# Designing a minibinder against a bacterial pyrophosphokinase

The starting design is a 69-residue minibinder that lays two helices against 2-amino-4-hydroxy-6-hydroxymethyldihydropteridine pyrophosphokinase from Pseudomonadota. All structures and binding outcomes here are computed, not measured.

Target: MDVVGVLESVPFPVSAFVGLGANLGDPVCAVRHAVAELARIAVTRVERVSSLYRTTPVDAAGPDFINAVAEVRTALPALDLLAALHEIEHRSHRVRTYRNAPRTLDLDLLLYADTALALPGLVVPHPRMWERAFVLIPLAEIAPEKVSNSLMEAVASQAVCRVGSAESVSTPEAG

Starting design: SEREELEEIMQILLEELRKLRKEAREVDEEIEAIGEGAEELERRYEELEQQAGNVIEAMNATWEKIEAL

The binder's first helix runs along the target's Asp80, Glu87, His90 and Arg94. Its second reaches target Arg94, Ala42 and Val43, and sets a tryptophan against a hydrophobic patch that includes Phe12 and Ala75.

Every substitution is in the binder. Each variant is compared with the parent sequence, the best design so far.

## Variant 1

Problem: Glu7 rests on target Leu7, near the like-charged Glu8, while Glu32 has no steady contact. Would changing glutamate 7 to asparagine and glutamate 32 to methionine be preferred for engaging the target?

Solution: Yes, predicted binding is better, and both are kept. Asn7 only grazes those target residues, and Met32 makes no lasting contact. Relief of charge repulsion may help, though neither substitution is tested alone.

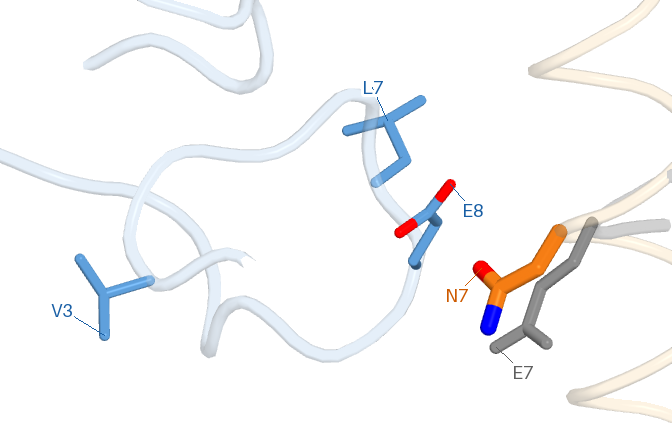
Glutamate 7 to asparagine near target Leu7 and Glu8, with the old side chain gray, the new one orange and target residues blue. Throughout, dashed lines are the polar contacts of just the one model drawn; the text goes by what most predictions agree on, which may be fewer bonds.

## Variant 2

Problem: Arg18 forms a salt bridge with target Asp80, Arg25 lies against target His90, and Glu67 has no steady partner. With arginine 18 to tryptophan, arginine 25 to alanine and glutamate 67 to valine, would the binder hold more firmly?

Solution: No, the predicted hold is weaker. The pose shifts, Trp18 meets target Ala83 and Ala84, Ala25 hardly reaches His90, and Val67 stays free. The new packing probably cannot repay the lost contacts.

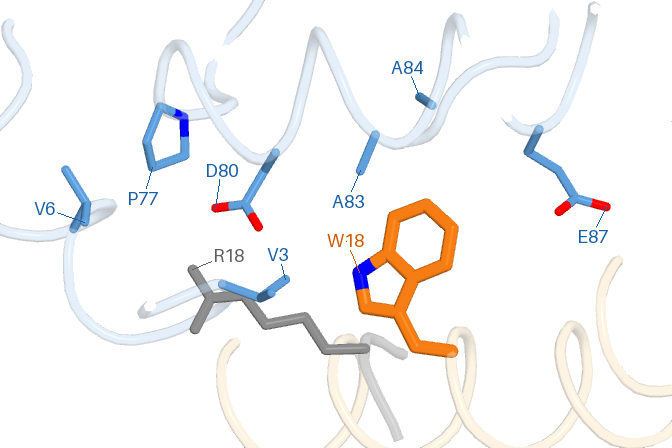
Arginine 18 to tryptophan near target Asp80, Ala83 and Ala84.

## Variant 3

Problem: Met10 brushes target Val43, and Arg25 rests on target His90. Predict the consequence of methionine 10 to leucine with arginine 25 to tyrosine.

Solution: Engagement is probably stronger, and both enter the parent sequence. The contacts stay much the same and do not explain the gain, although a tyrosine ring may suit the histidine well.

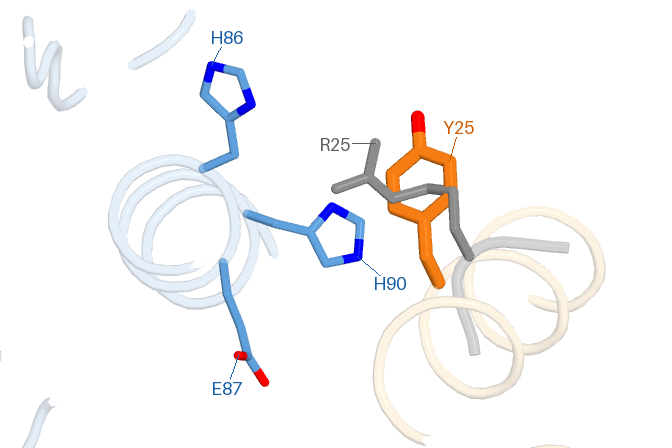
Arginine 25 to tyrosine near target Glu87 and His90.

## Variant 4

Problem: Met59 sits against target Ala42, and Glu67 now pairs with target Arg45. Gain, loss or no change from methionine 59 to isoleucine and glutamate 67 to aspartate?

Solution: A large predicted loss, with no reliable placement of the binder. Branched isoleucine may fit poorly, or the shorter aspartate may miss the arginine.

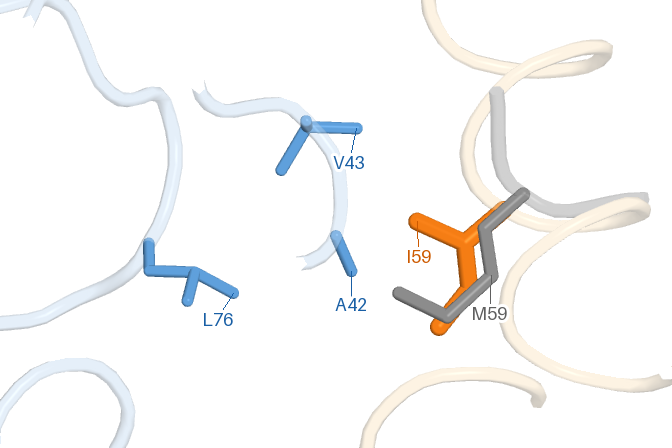
Methionine 59 to isoleucine near target Ala42 and Val43.

## Variant 5

Problem: Glu49 bridges to target Arg91 but lies near the negative target Glu87. Is there any binding benefit from glutamate 49 to valine?

Solution: Yes, a predicted benefit, and it is carried forward. The pose shifts, and Val49 has no steady target contact. Removing repulsion from Glu87 plausibly outweighs losing the salt bridge.

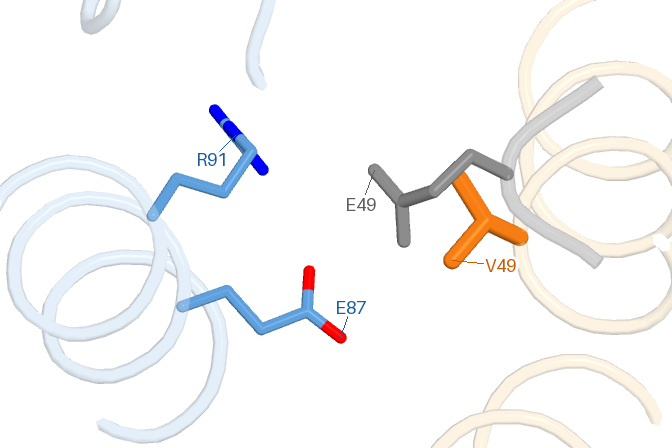
Glutamate 49 to valine near target Glu87 and Arg91.

## Variant 6

Problem: Arg18 pairs with target Asp80. Asp28 hydrogen-bonds to target His90 and both packs and pairs with target Arg94. How do arginine 18 to serine and aspartate 28 to glutamate affect the bound state?

Solution: The modelled bound state is greatly destabilised. The pose moves and Ser18 loses contact, while Glu28 keeps both polar links but not the packing. The missing Asp80 bridge is a likely contributor.

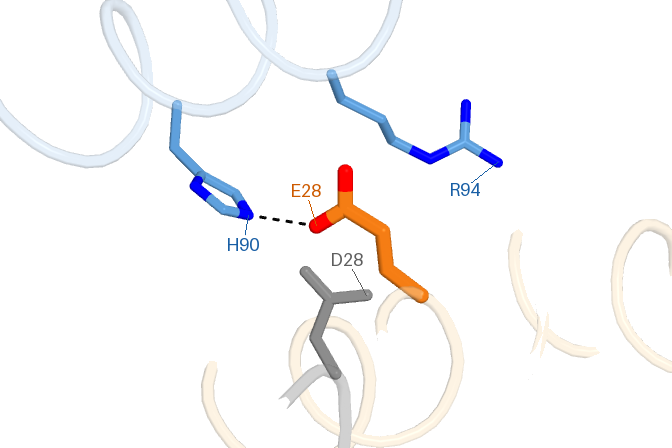
Aspartate 28 to glutamate near target His90 and Arg94.

## Variant 7

Problem: Asn7 grazes target Val10, Ile12 has no steady contact, and Ile56 rests on target Ala42. Would a variant with asparagine 7 to valine, isoleucine 12 to alanine and isoleucine 56 to lysine be preferred?

Solution: Yes, it is predicted to bind better, and all three are kept. Val7 packs against target Glu8, and Ala12 stays free. Lys56 retains Ala42 and adds a salt bridge to target Glu87, a plausible gain despite the positive Arg91 nearby.

Elsewhere, binder Gln11 gains contact with target Leu7, and Tyr25 hydrogen-bonds to the backbone of Glu87, against which binder Arg21 stops packing.

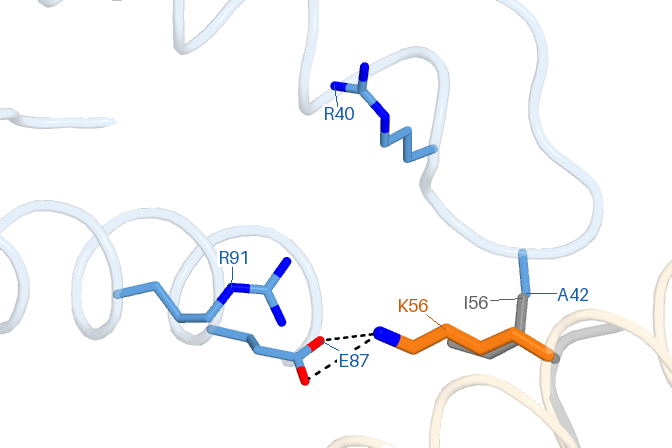
Isoleucine 56 to lysine near target Ala42, Glu87 and Arg91.

## Variant 8

Problem: Arg18 bridges to target Asp80, and Asp28 engages target His90 and Arg94. Would arginine 18 to tyrosine and aspartate 28 to glutamine give a firmer hold?

Solution: No, the predicted hold is far weaker, and no convincing pose emerges. Both new residues are neutral, so losing two salt bridges is the likely cause.

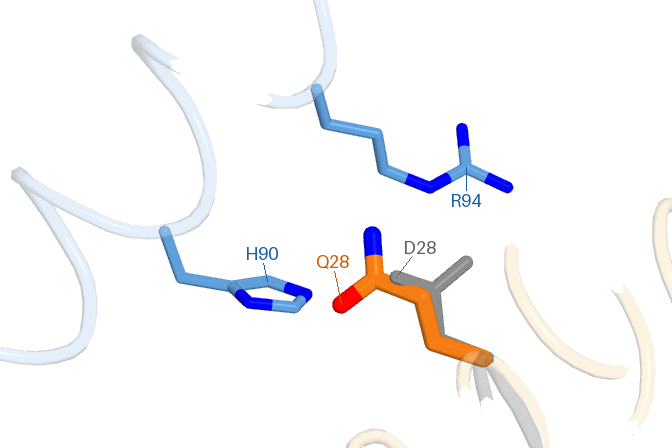
Aspartate 28 to glutamine, laid onto the parent's pose near target His90 and Arg94.

## Variant 9

Problem: Val7 lies against target Glu8, and Asp28 against target His90 and Arg94. Predict the consequence of valine 7 to histidine with aspartate 28 to threonine.

Solution: Engagement is probably weaker. In a shifted pose, His7 skims target Val10 and Thr28 loses contact, while the Gln11 packing and Tyr25 hydrogen bond disappear. Threonine cannot pair with Arg94, which may account for part of the loss.

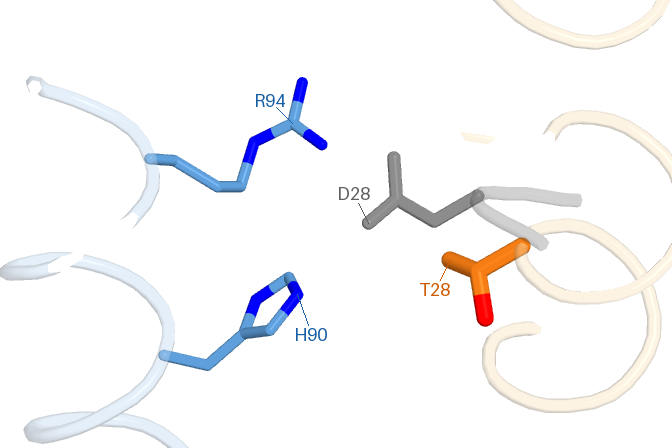
Aspartate 28 to threonine near target His90 and Arg94.

## Variant 10

Problem: Arg21 and Lys56 both bridge to target Glu87, and rest on target Ala83 and Ala42 respectively. Gain, loss or no change from arginine 21 to tyrosine and lysine 56 to histidine?

Solution: A large predicted loss. Tyr21 lies against Glu87, His56 keeps Ala42 and hydrogen-bonds to the backbone of target Arg40, and binder Gln11 leaves target Leu7. Both bridges to Glu87 are gone, which probably outweighs the new contacts.

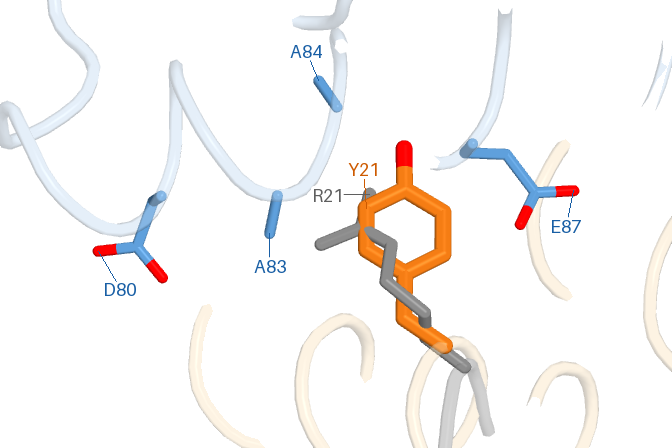
Arginine 21 to tyrosine near target Ala83 and Glu87.

## Variant 11

Problem: Leu10 now packs against target Leu7. Any binding benefit from leucine 10 to isoleucine?

Solution: None; it is a severe predicted liability. Ile10 makes no steady contact, and the Gln11 packing and Tyr25 hydrogen bond also go. The two side chains are isomers, so shape appears to matter here beyond hydrophobicity.

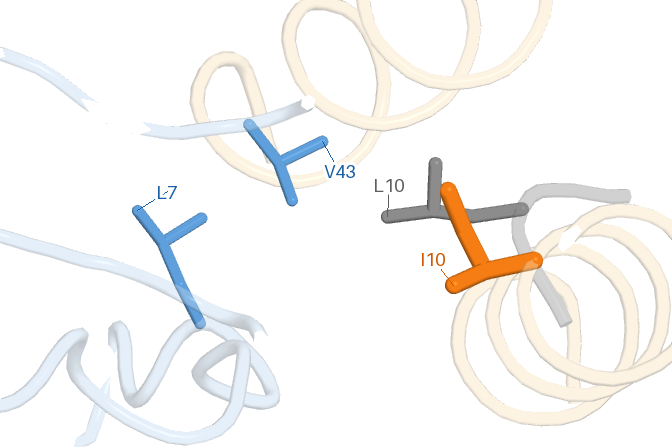
Leucine 10 to isoleucine near target Leu7 and Val43.

## Variant 12

Problem: Gln11 touches target Val6 and Leu7, Tyr25 engages target His90 and the Glu87 backbone, and Met32 is free. How do glutamine 11 to alanine, tyrosine 25 to tryptophan and methionine 32 to lysine affect the bound state?

Solution: It is predicted to be greatly destabilised, with no dependable pose. Alanine's short reach and the missing tyrosine hydroxyl are possible causes, but the three effects cannot be separated.

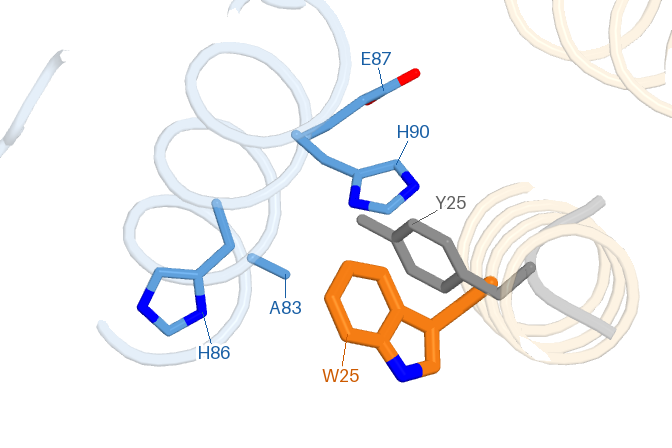
Tyrosine 25 to tryptophan near target Glu87 and His90.

## Variant 13

Problem: Lys56 rests on target Ala42 and pairs with target Glu87, close to Arg91. Would the lysine 56 to leucine variant be preferred?

Solution: No, the parent sequence is predicted to bind better. Leu56 keeps Ala42 but loses the salt bridge. Binder Arg21 gains target Ala84, and Tyr25 loses its hydrogen bond. This single substitution suggests that lysine's charge is worth having despite Arg91.

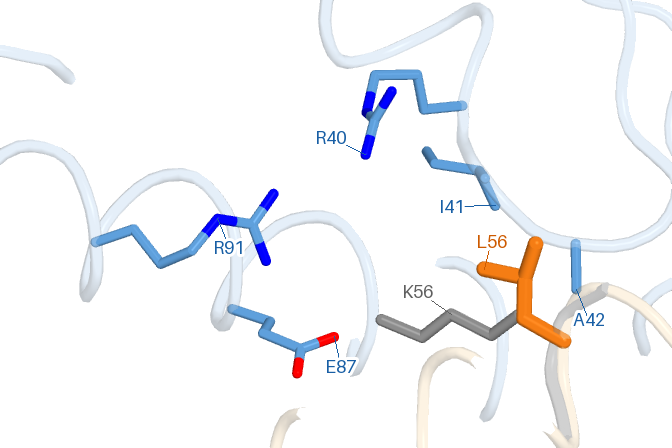
Lysine 56 to leucine near target Ala42, Glu87 and Arg91.

## Variant 14

Problem: Leu10 lies against target Leu7, and Tyr45 against target Arg94. With leucine 10 to valine and tyrosine 45 to glutamine, would the binder hold more firmly?

Solution: No, it is expected to hold far less firmly, and its placement is uncertain. Valine branches near the backbone as isoleucine does and may share its poor fit, while glutamine offers Arg94 no ring.

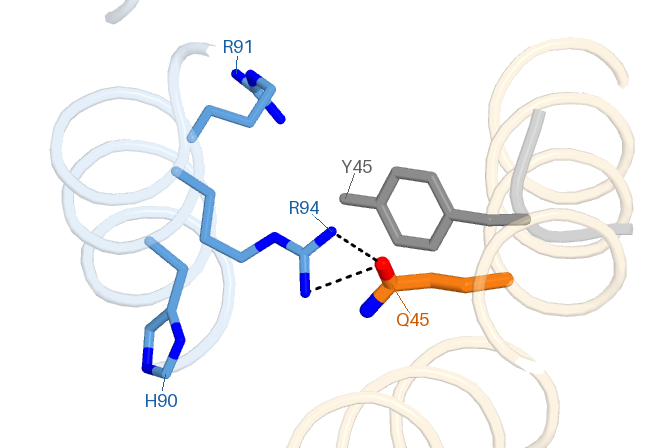
Tyrosine 45 to glutamine near target Arg91 and Arg94.

## Variant 15

Problem: Leu10 touches target Leu7, while Tyr25 rests on target His90 and bonds to the Glu87 backbone. Predict the consequence of leucine 10 to alanine with tyrosine 25 to phenylalanine.

Solution: Engagement is probably much weaker. Neither new residue holds a contact, and binder Gln11 leaves target Leu7. Alanine may be too short, and phenylalanine lacks the hydrogen-bonding hydroxyl.

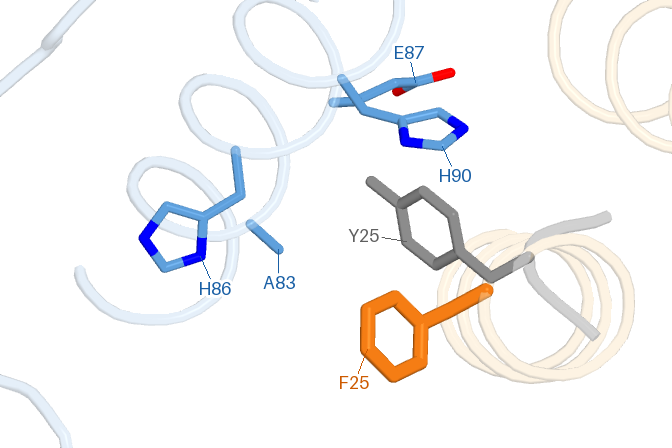
Tyrosine 25 to phenylalanine near target Glu87 and His90.

## Variant 16

Problem: Leu10 meets target Leu7, Lys56 meets target Ala42 and Glu87, and Trp63 covers target Phe12, Pro13, Val43 and Ala75. Gain, loss or no change from leucine 10 to methionine, lysine 56 to phenylalanine and tryptophan 63 to valine?

Solution: A large predicted loss. Met10 has no steady contact, Phe56 keeps only Ala42, and Val63 only Val43. As the pose shifts, binder Gln11 and Tyr45 lose their packing, though Arg21 settles against Glu87. Uncovering the hydrophobic patch probably contributes.

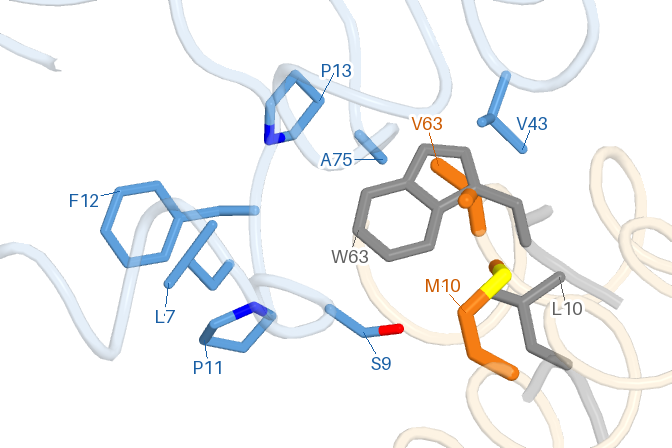
Tryptophan 63 to valine and leucine 10 to methionine near target Leu7, Phe12, Val43 and Ala75.

## Variant 17

Problem: Leu14 nestles against target Leu7, Pro77 and Asp80, and Glu42 pairs with target Arg94. Any binding benefit from leucine 14 to aspartate and glutamate 42 to glutamine?

Solution: None; the pair is a major predicted liability and yields no credible pose. Aspartate would put a negative charge beside Asp80 in a largely nonpolar site, and glutamine cannot form the salt bridge.

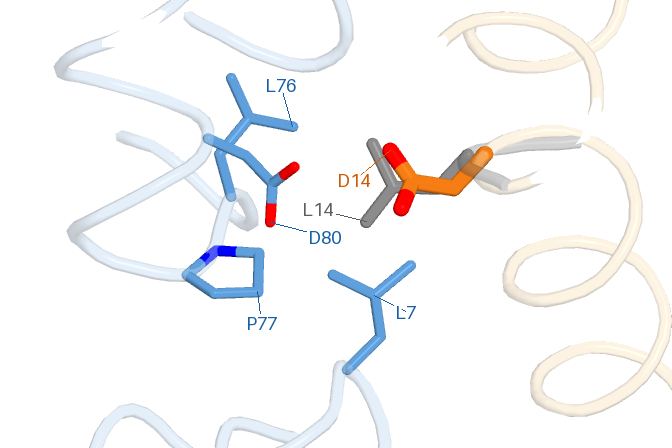
Leucine 14 to aspartate, laid onto the parent's pose near target Leu7, Pro77 and Asp80.

## Variant 18

Problem: Leu14 touches target Leu7, Pro77 and Asp80, and Trp63 spans the target's Phe12 patch. How do leucine 14 to glycine and tryptophan 63 to methionine affect the bound state?

Solution: The computed bound state is greatly destabilised. Gly14 loses contact, and Met63 retains target Pro13, Val43 and Ala75 but not Phe12. Binder Arg21 gains target Ala84, while the Gln11 packing and Tyr25 hydrogen bond vanish. Reduced hydrophobic contact is a likely cause, and glycine may also loosen the helix.

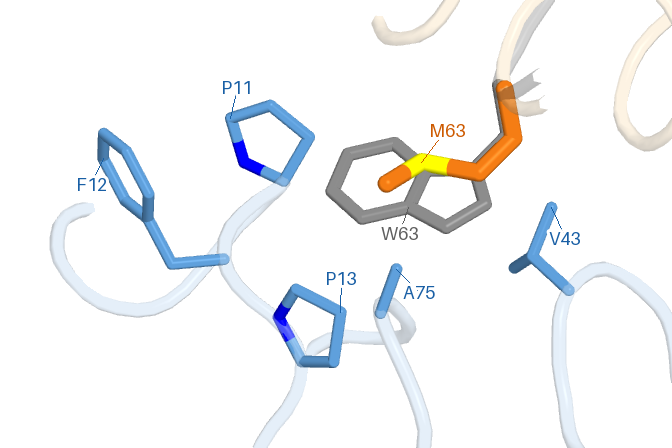
Tryptophan 63 to methionine near target Phe12, Pro13, Val43 and Ala75.

## What the target wants from a binder

The best design is variant 7, with a confidently modelled interface and far better predicted binding than the start. It carries Val7, Leu10, Ala12, Tyr25, Met32, Val49 and Lys56.

Final design: SEREELVEILQALLEELRKLRKEAYEVDEEIMAIGEGAEELERRYEELVQQAGNVKEAMNATWEKIEAL

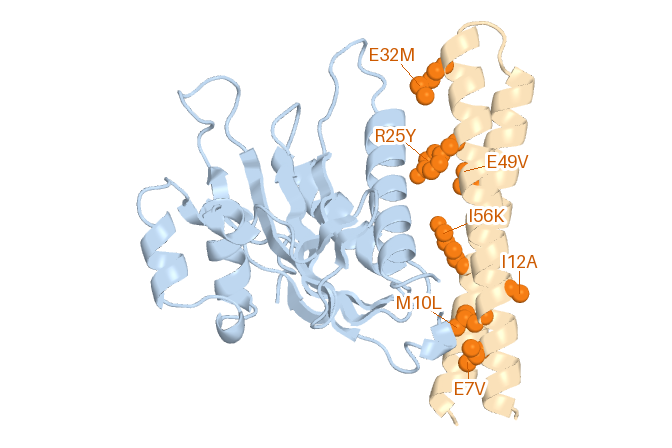
The final complex, with the target pale blue, the binder pale orange and side chains that differ from the start as orange spheres.

The predictions favor close hydrophobic fit at one end of the interface: binder Leu10 and Leu14 against target Leu7, with Gln11 alongside, and a large aromatic at binder position 63 over the Phe12 patch. Binder Met59 and Asn60 adjoin this region, at target Ala42 and the Val43 backbone.

Elsewhere they favor complementary charge. Binder Arg18 answers target Asp80, Arg21 and Lys56 answer Glu87, Asp28 and Glu42 answer Arg94, and Glu67 answers Arg45. Binder tyrosines 25 and 45 lie against target His90 and Arg94, the former adding a hydrogen bond.

The predictions argue against an acid at binder position 49, near target Glu87, and against shrinking the hydrophobic anchors, neutralising the charges at 18, 21, 28 or 56, or swapping Leu10 even for its isomer. The evidence is clearest at positions 10, 49 and 56, where substitutions are tested alone; the other preferences are inferred from contacts and combined changes.